# Designing a minibinder for the ribosomal processing cysteine protease Prp of Proteinivorax

Target sequence: MIKVKILKDGKDFSGYVVKGHSRYADRGNDIVCAGASSLTQTTAITLEKKLNLNLNIEVDDEKGYLRVVYPNNLSPLLQESVNLITEHMLIGLKEIEKQYGQYILVNVIEN

Starting binder: SLEELLDAIEDALRPYGDEVARFVVSAHRRAFEEVGPKDEEAARDFFEALFESAGSPDFFFFLRR

All structures and outcomes here are predicted by computation; none is measured.

## Mutant 1: A27L, F46H, L63F

Problem: In the starting binder, the first incumbent, A27 on helix 2 touches target I96, F46 on helix 3 meets target T42, T43, T46, I85 and H88, and loop residue L63 contacts target D30 and A34. What do these replacements do?

Solution: The predicted effect is positive, and this mutant becomes the incumbent. L27 spreads across target G35, L39, G92, E95 and I96, while H46 keeps only T42. F63 settles against target I2, V18 and S37, with a backbone hydrogen bond to S22. Fuller hydrophobic packing may help, but no single replacement can take the credit.

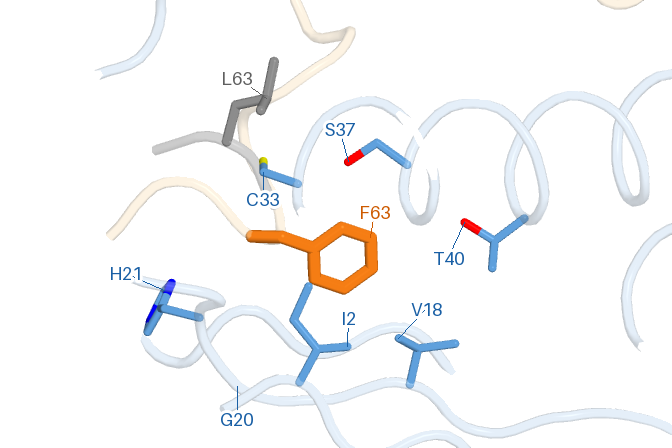
L63F near target I2, V18 and S37, with the old binder overlaid on the new pose (old side chain gray, new orange, target residues blue). The close-ups each come from a single predicted structure, whose polar contacts are dashed; the discussion ignores those that don't recur across predictions.

## Mutant 2: V20S

Problem: Binder V20, on helix 2, rests on target N29 and A34. How does a small polar side chain compare?

Solution: The predicted effect is neutral, so the incumbent stays. S20 only grazes target I31 and A34, suggesting that valine's packing contributes little.

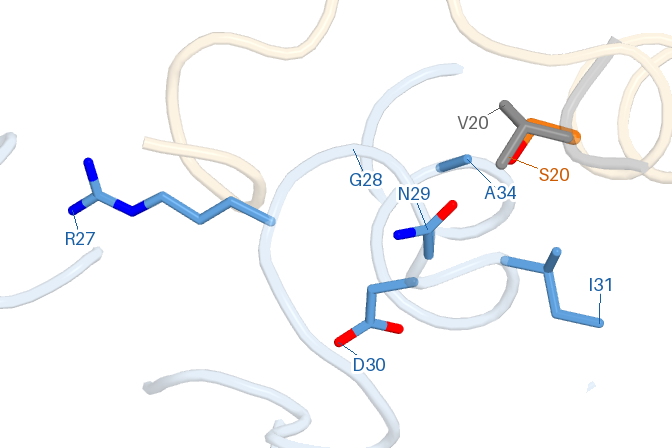
V20S near target N29, I31 and A34.

## Mutant 3: L27A, F61Q

Problem: Binder L27 covers target G35, L39, G92, E95 and I96, while loop residue F61 brushes target Q41. What follows from replacing both?

Solution: The predicted effect is strongly negative. The mutant cannot be placed reliably on the target, so its contacts are unknown. Lost hydrophobic bulk is a plausible cause, at either position or both.

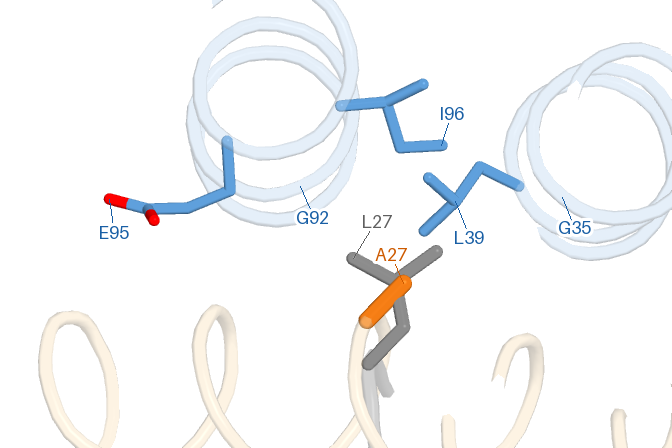
L27A with target G35, L39, G92, E95 and I96.

## Mutant 4: E52Y

Problem: On helix 3, binder E52 touches target I45 and forms a salt bridge with target K49. How does an aromatic ring fare?

Solution: Here the predicted effect is negative. Y52 finds no stable partner, so the mutant probably gives up a charge pair for nothing in return.

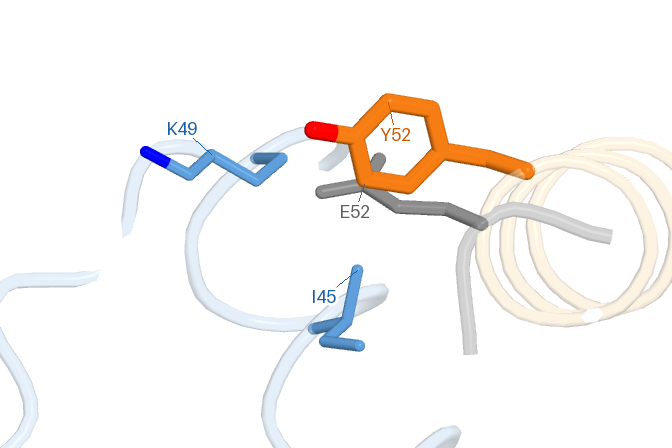
E52Y beside target I45 and K49.

## Mutant 5: F63T

Problem: Binder F63 lies against target I2, V18 and S37, its backbone bonded to target S22. What does threonine change?

Solution: The incumbent remains, as the predicted effect is neutral. T63 merely skims target R27, while binder H28 gains a hydrogen bond to target H88. Despite its contacts, the ring appears dispensable.

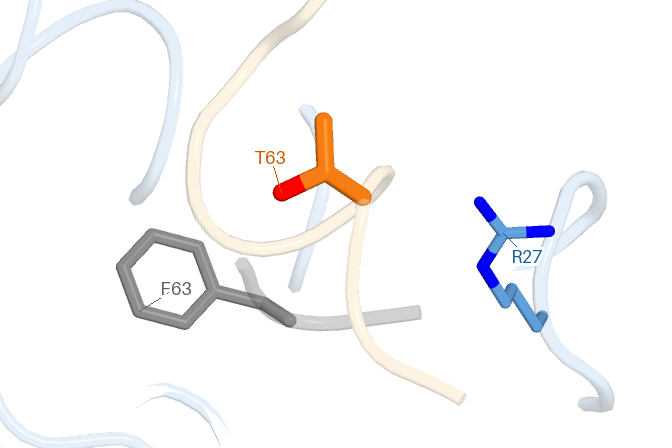
F63T near target R27, with the old binder overlaid on the new pose.

## Mutant 6: K38R, F60L

Problem: Binder K38, on helix 2, has no consistent target partner, and loop residue F60 sits on target A34. What do arginine and leucine bring?

Solution: The predicted effect is positive, and both replacements enter the incumbent. R38 forms a salt bridge with target E87, and L60 touches target A34 and S38. Arginine's broad charged tip and leucine's smaller shape could each contribute.

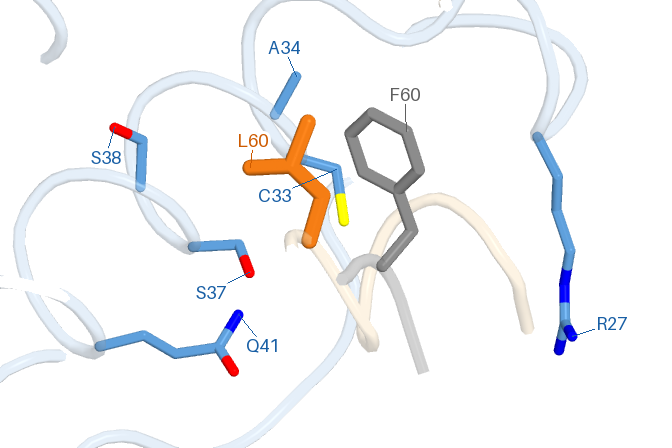
F60L near target A34, S37 and S38.

## Mutant 7: F23V, D45E

Problem: Binder F23, on helix 2, contacts target I31, I96 and Y100; binder D45, on helix 3, leans on target K50. What happens when one shrinks and the other lengthens?

Solution: Together, their predicted effect is neutral, and neither is kept. V23 retains only target I31, and E45 still meets K50. The ring's wider reach seems to add little.

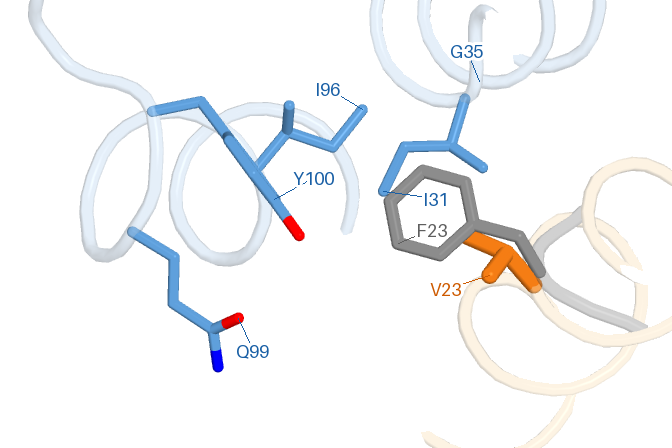
F23V near target I31, I96 and Y100.

## Mutant 8: V20F

Problem: Binder V20 now lightly touches target G28, I31 and A34. How does phenylalanine compare?

Solution: The predicted effect is negative, and large. F20 rests on target A34, which does not explain the drop. Since serine was tolerated, bulk may be the difficulty.

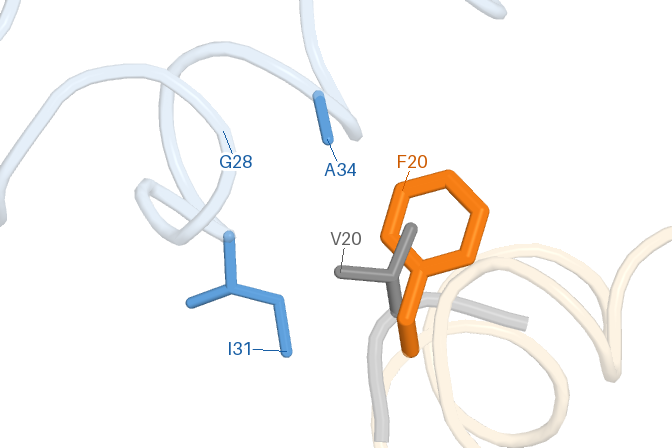
V20F beside target G28, I31 and A34.

## Mutant 9: A42M, E48L, F59T

Problem: On helix 3, binder A42 grazes target I85 and binder E48 pairs with target K50. Loop residue F59 contacts target S38 and Q41. What is the combined result?

Solution: The predicted effect is neutral, leaving the incumbent in place. M42 reaches target L51 and I85, L48 loses the salt bridge, and T59 keeps only Q41. Gains and losses may cancel.

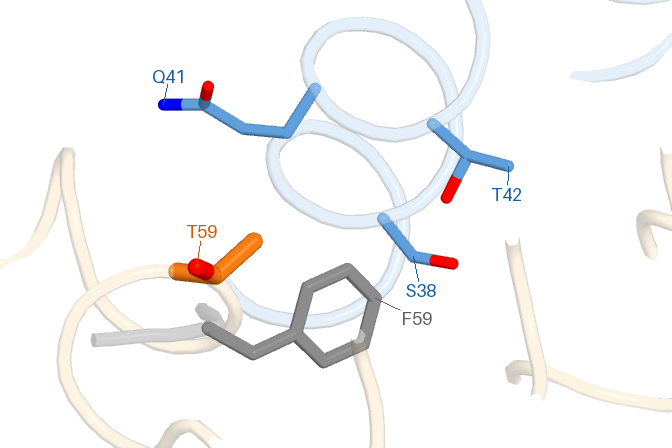
F59T near target S38, Q41 and T42.

## Mutant 10: R38H, A42E

Problem: Binder R38 pairs with target E87, and binder A42 just reaches target I85. How do histidine and glutamate fare?

Solution: A large negative effect is predicted. H38 holds no lasting contact, and E42 only brushes target L84. Losing the salt bridge and placing a charge beside hydrophobic residues are both plausible causes.

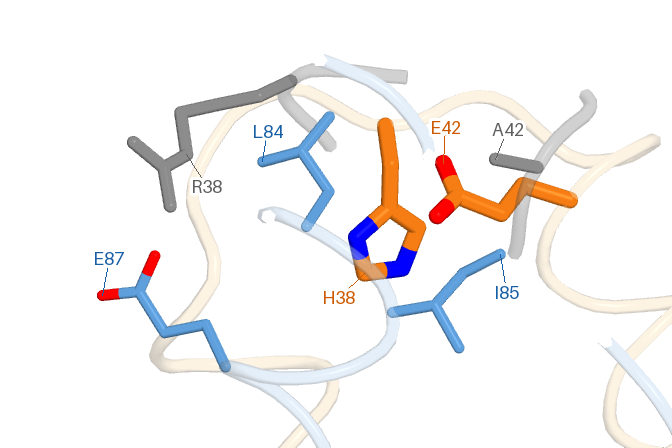
R38H and A42E near target L84, I85 and E87.

## Mutant 11: L27E, E48D, R65K

Problem: Binder L27 covers target G35, L39, E95 and I96, binder E48 pairs with target K50, and the binder's terminal R65 skims target R27 and D61. What do these replacements change?

Solution: Their predicted effect is strongly negative. E27 keeps only target I96, D48 hardly reaches K50, and K65 gains a backbone hydrogen bond to target H21. An acid on a largely hydrophobic patch, near target E95, is the likeliest cause, though it is not tested alone.

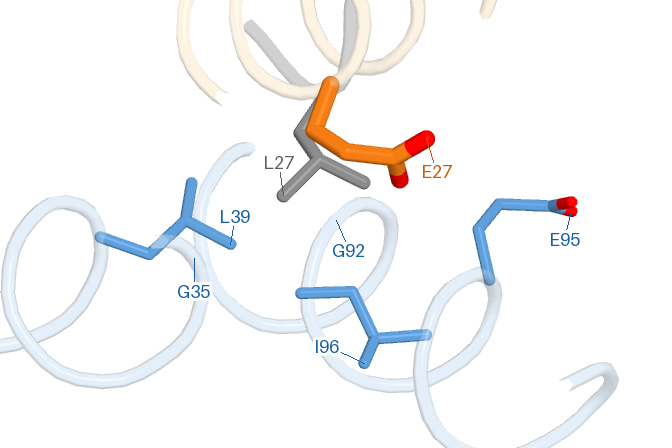
L27E with target G35, L39, E95 and I96.

## Mutant 12: D45Y, A49N

Problem: On helix 3, binder D45 touches target K50, and binder A49 touches target T46 and K50. What do larger side chains do?

Solution: The predicted effect is neutral, and the incumbent stands. Y45 still meets K50, while N49 contacts target I45 and hydrogen-bonds to T46. Binder E52 loses its salt bridge to K50, perhaps offsetting any gain.

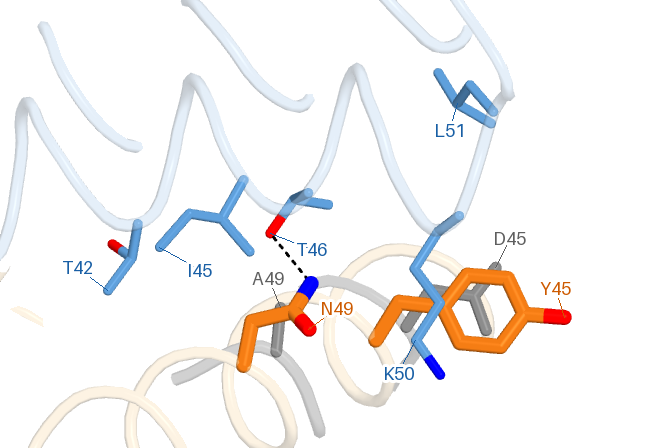
D45Y and A49N near target I45, T46 and K50.

## Mutant 13: F23M

Problem: Binder F23 lies against target I31, I96 and Y100. How does flexible methionine compare?

Solution: This replacement is predicted to be neutral and is not kept. Like valine, M23 contacts only target I31, again suggesting that the ring is optional.

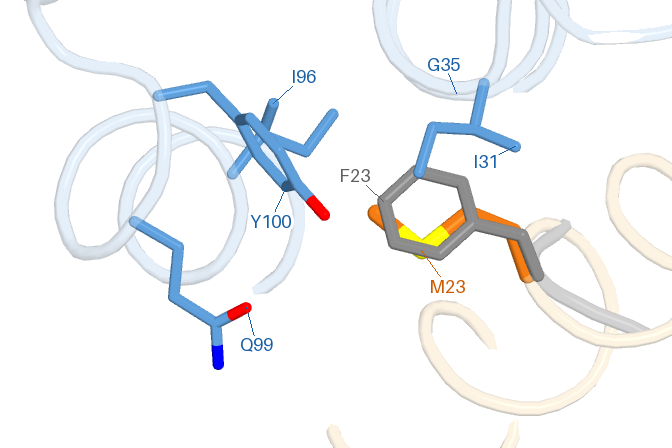
F23M near target I31, I96 and Y100.

## Mutant 14: D39T, F59M, F62Y

Problem: In the binder's loops, D39 grazes target S81 and L84, F59 contacts target S38 and Q41, and F62 meets target V18, C33, S37 and G64. What follows from replacing them together?

Solution: The predicted effect is negative. T39 rests on target L84, M59 adds target T42 and I45, and Y62 leaves V18 and C33 to hydrogen-bond with target D60, D61 and Y65. Binder R38 switches from target E87 to E80. These shifts may cost more than the new bonds supply.

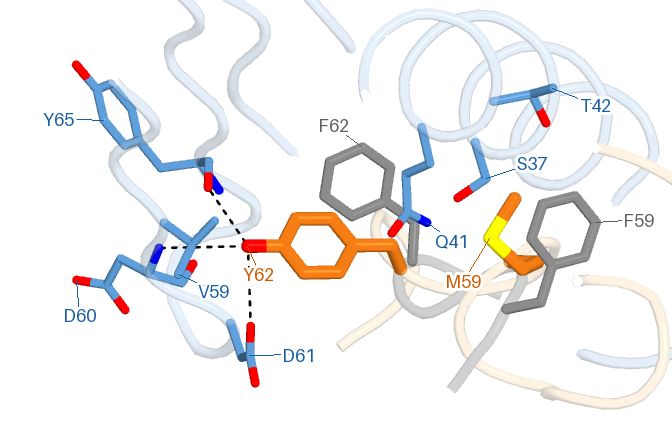
F62Y and F59M near target S37, Q41, D61 and Y65.

## Mutant 15: D39E

Problem: Binder D39, between helices 2 and 3, lightly touches target S81 and L84. What does a longer acid do?

Solution: For this mutant, the predicted effect is negative. E39 presses on target L84, while binder V35 loses target H88, and binder H46 and A49 lose target T46. Aspartate may suit the turn that positions both helices.

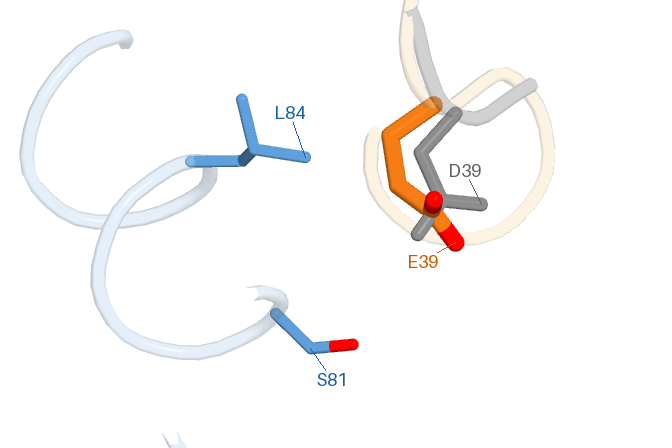
D39E beside target S81 and L84.

## Mutant 16: A42L

Problem: Binder A42 makes only glancing contact with target I85. How does leucine fare?

Solution: The predicted effect is positive, making this the incumbent. L42 nestles against target L51, S81, L84 and I85, probably filling a hydrophobic hollow that alanine leaves open. Methionine reached part of this patch in mutant 9, where other replacements may have masked a benefit.

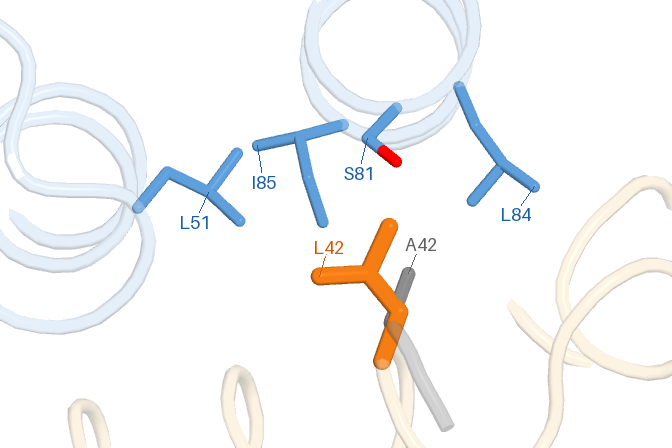
A42L with target L51, S81, L84 and I85.

## Mutant 17: D39N, L42Q, R65M

Problem: Binder D39 brushes target S81 and L84, binder L42 contacts target L51, S81, L84 and I85, and binder R65 touches target H21. What do these replacements do?

Solution: Taken together, the predicted effect is negative. Q42 hydrogen-bonds to target S81 but loses L51, while N39 and M65 touch the target only lightly. A polar amide probably suits the hollow less than leucine, though the other replacements may share the blame.

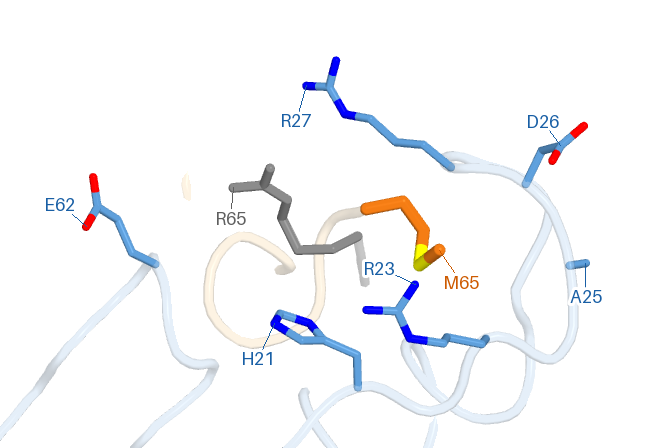
R65M near target H21, R23, A25 and R27.

## Mutant 18: L50Q, L60K

Problem: Binder L50, on helix 3, skims target S38 and T42. Binder L60 sits on target A34 and S38, with backbone hydrogen bonds to A34 and S37. How do polar side chains compare?

Solution: A negative effect is predicted. Q50 contacts target T42, but K60 loses those bonds and only grazes target Q41. Binder F62 also loses target V59 and D61, so a displaced loop may be responsible.

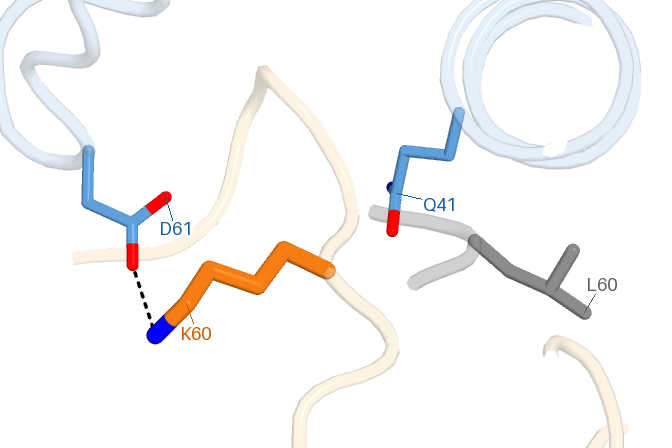
L60K near target Q41 and D61, with the old binder overlaid on the new pose.

## Mutant 19: A49T

Problem: Binder A49 rests on target T46. What does threonine change?

Solution: The predicted effect is neutral, so the incumbent stays. T49 contacts target T42 and I45 and hydrogen-bonds to T46. As in the mutant with asparagine here, binder E52 loses its salt bridge to target K50, possibly cancelling the gain.

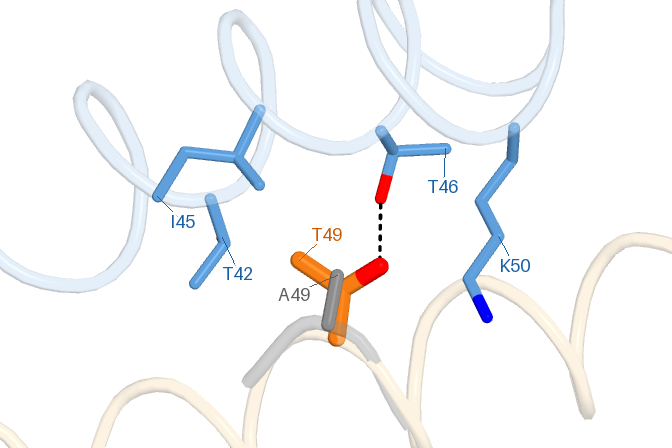
A49T near target T42, I45, T46 and K50.

## The final design

Mutant 16 is the best overall, carrying A27L, K38R, A42L, F46H, F60L and L63F. Its predicted effect relative to the start is strongly positive, and its interface is modelled with confidence.

Final binder: SLEELLDAIEDALRPYGDEVARFVVSLHRRAFEEVGPRDEELARDHFEALFESAGSPDFLFFFRR

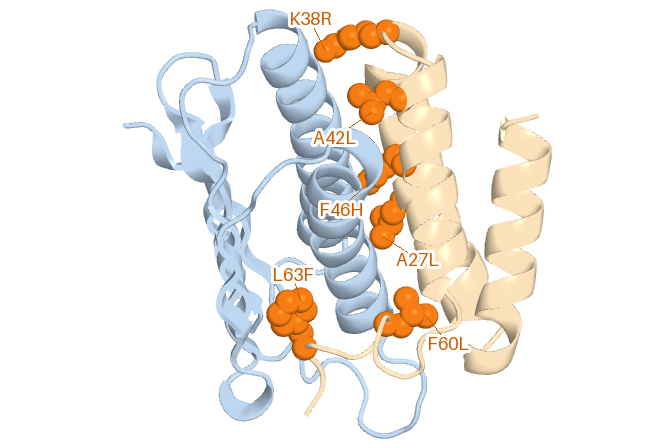
The final complex, with the target pale blue, the binder pale orange and side chains that differ from the start as orange spheres.

## What this target wants from a binder

The predictions favor leucine at binder position 42, against target L51, L84 and I85. They also favor leucine at 27, against target L39 and I96, and at 60, beside target A34 and S38, although these were only changed alongside other positions. Binder H28 and H46 supply hydrogen bonds to target S38, H88 and T46 in the final model, but their individual worth is untested.

Charge pairs appear useful too: binder R38 with target E87, and binder E52 with target K49 or K50. Aspartate is preferred at binder position 39, while positions 23, 45, 49 and 63 tolerate the alternatives tried.

The predictions argue against a bulky ring at binder position 20, tyrosine at 52 and, less certainly, charged or polar side chains at 27, 42 and 60. Extra hydrogen bonds alone are no sign of stronger predicted binding.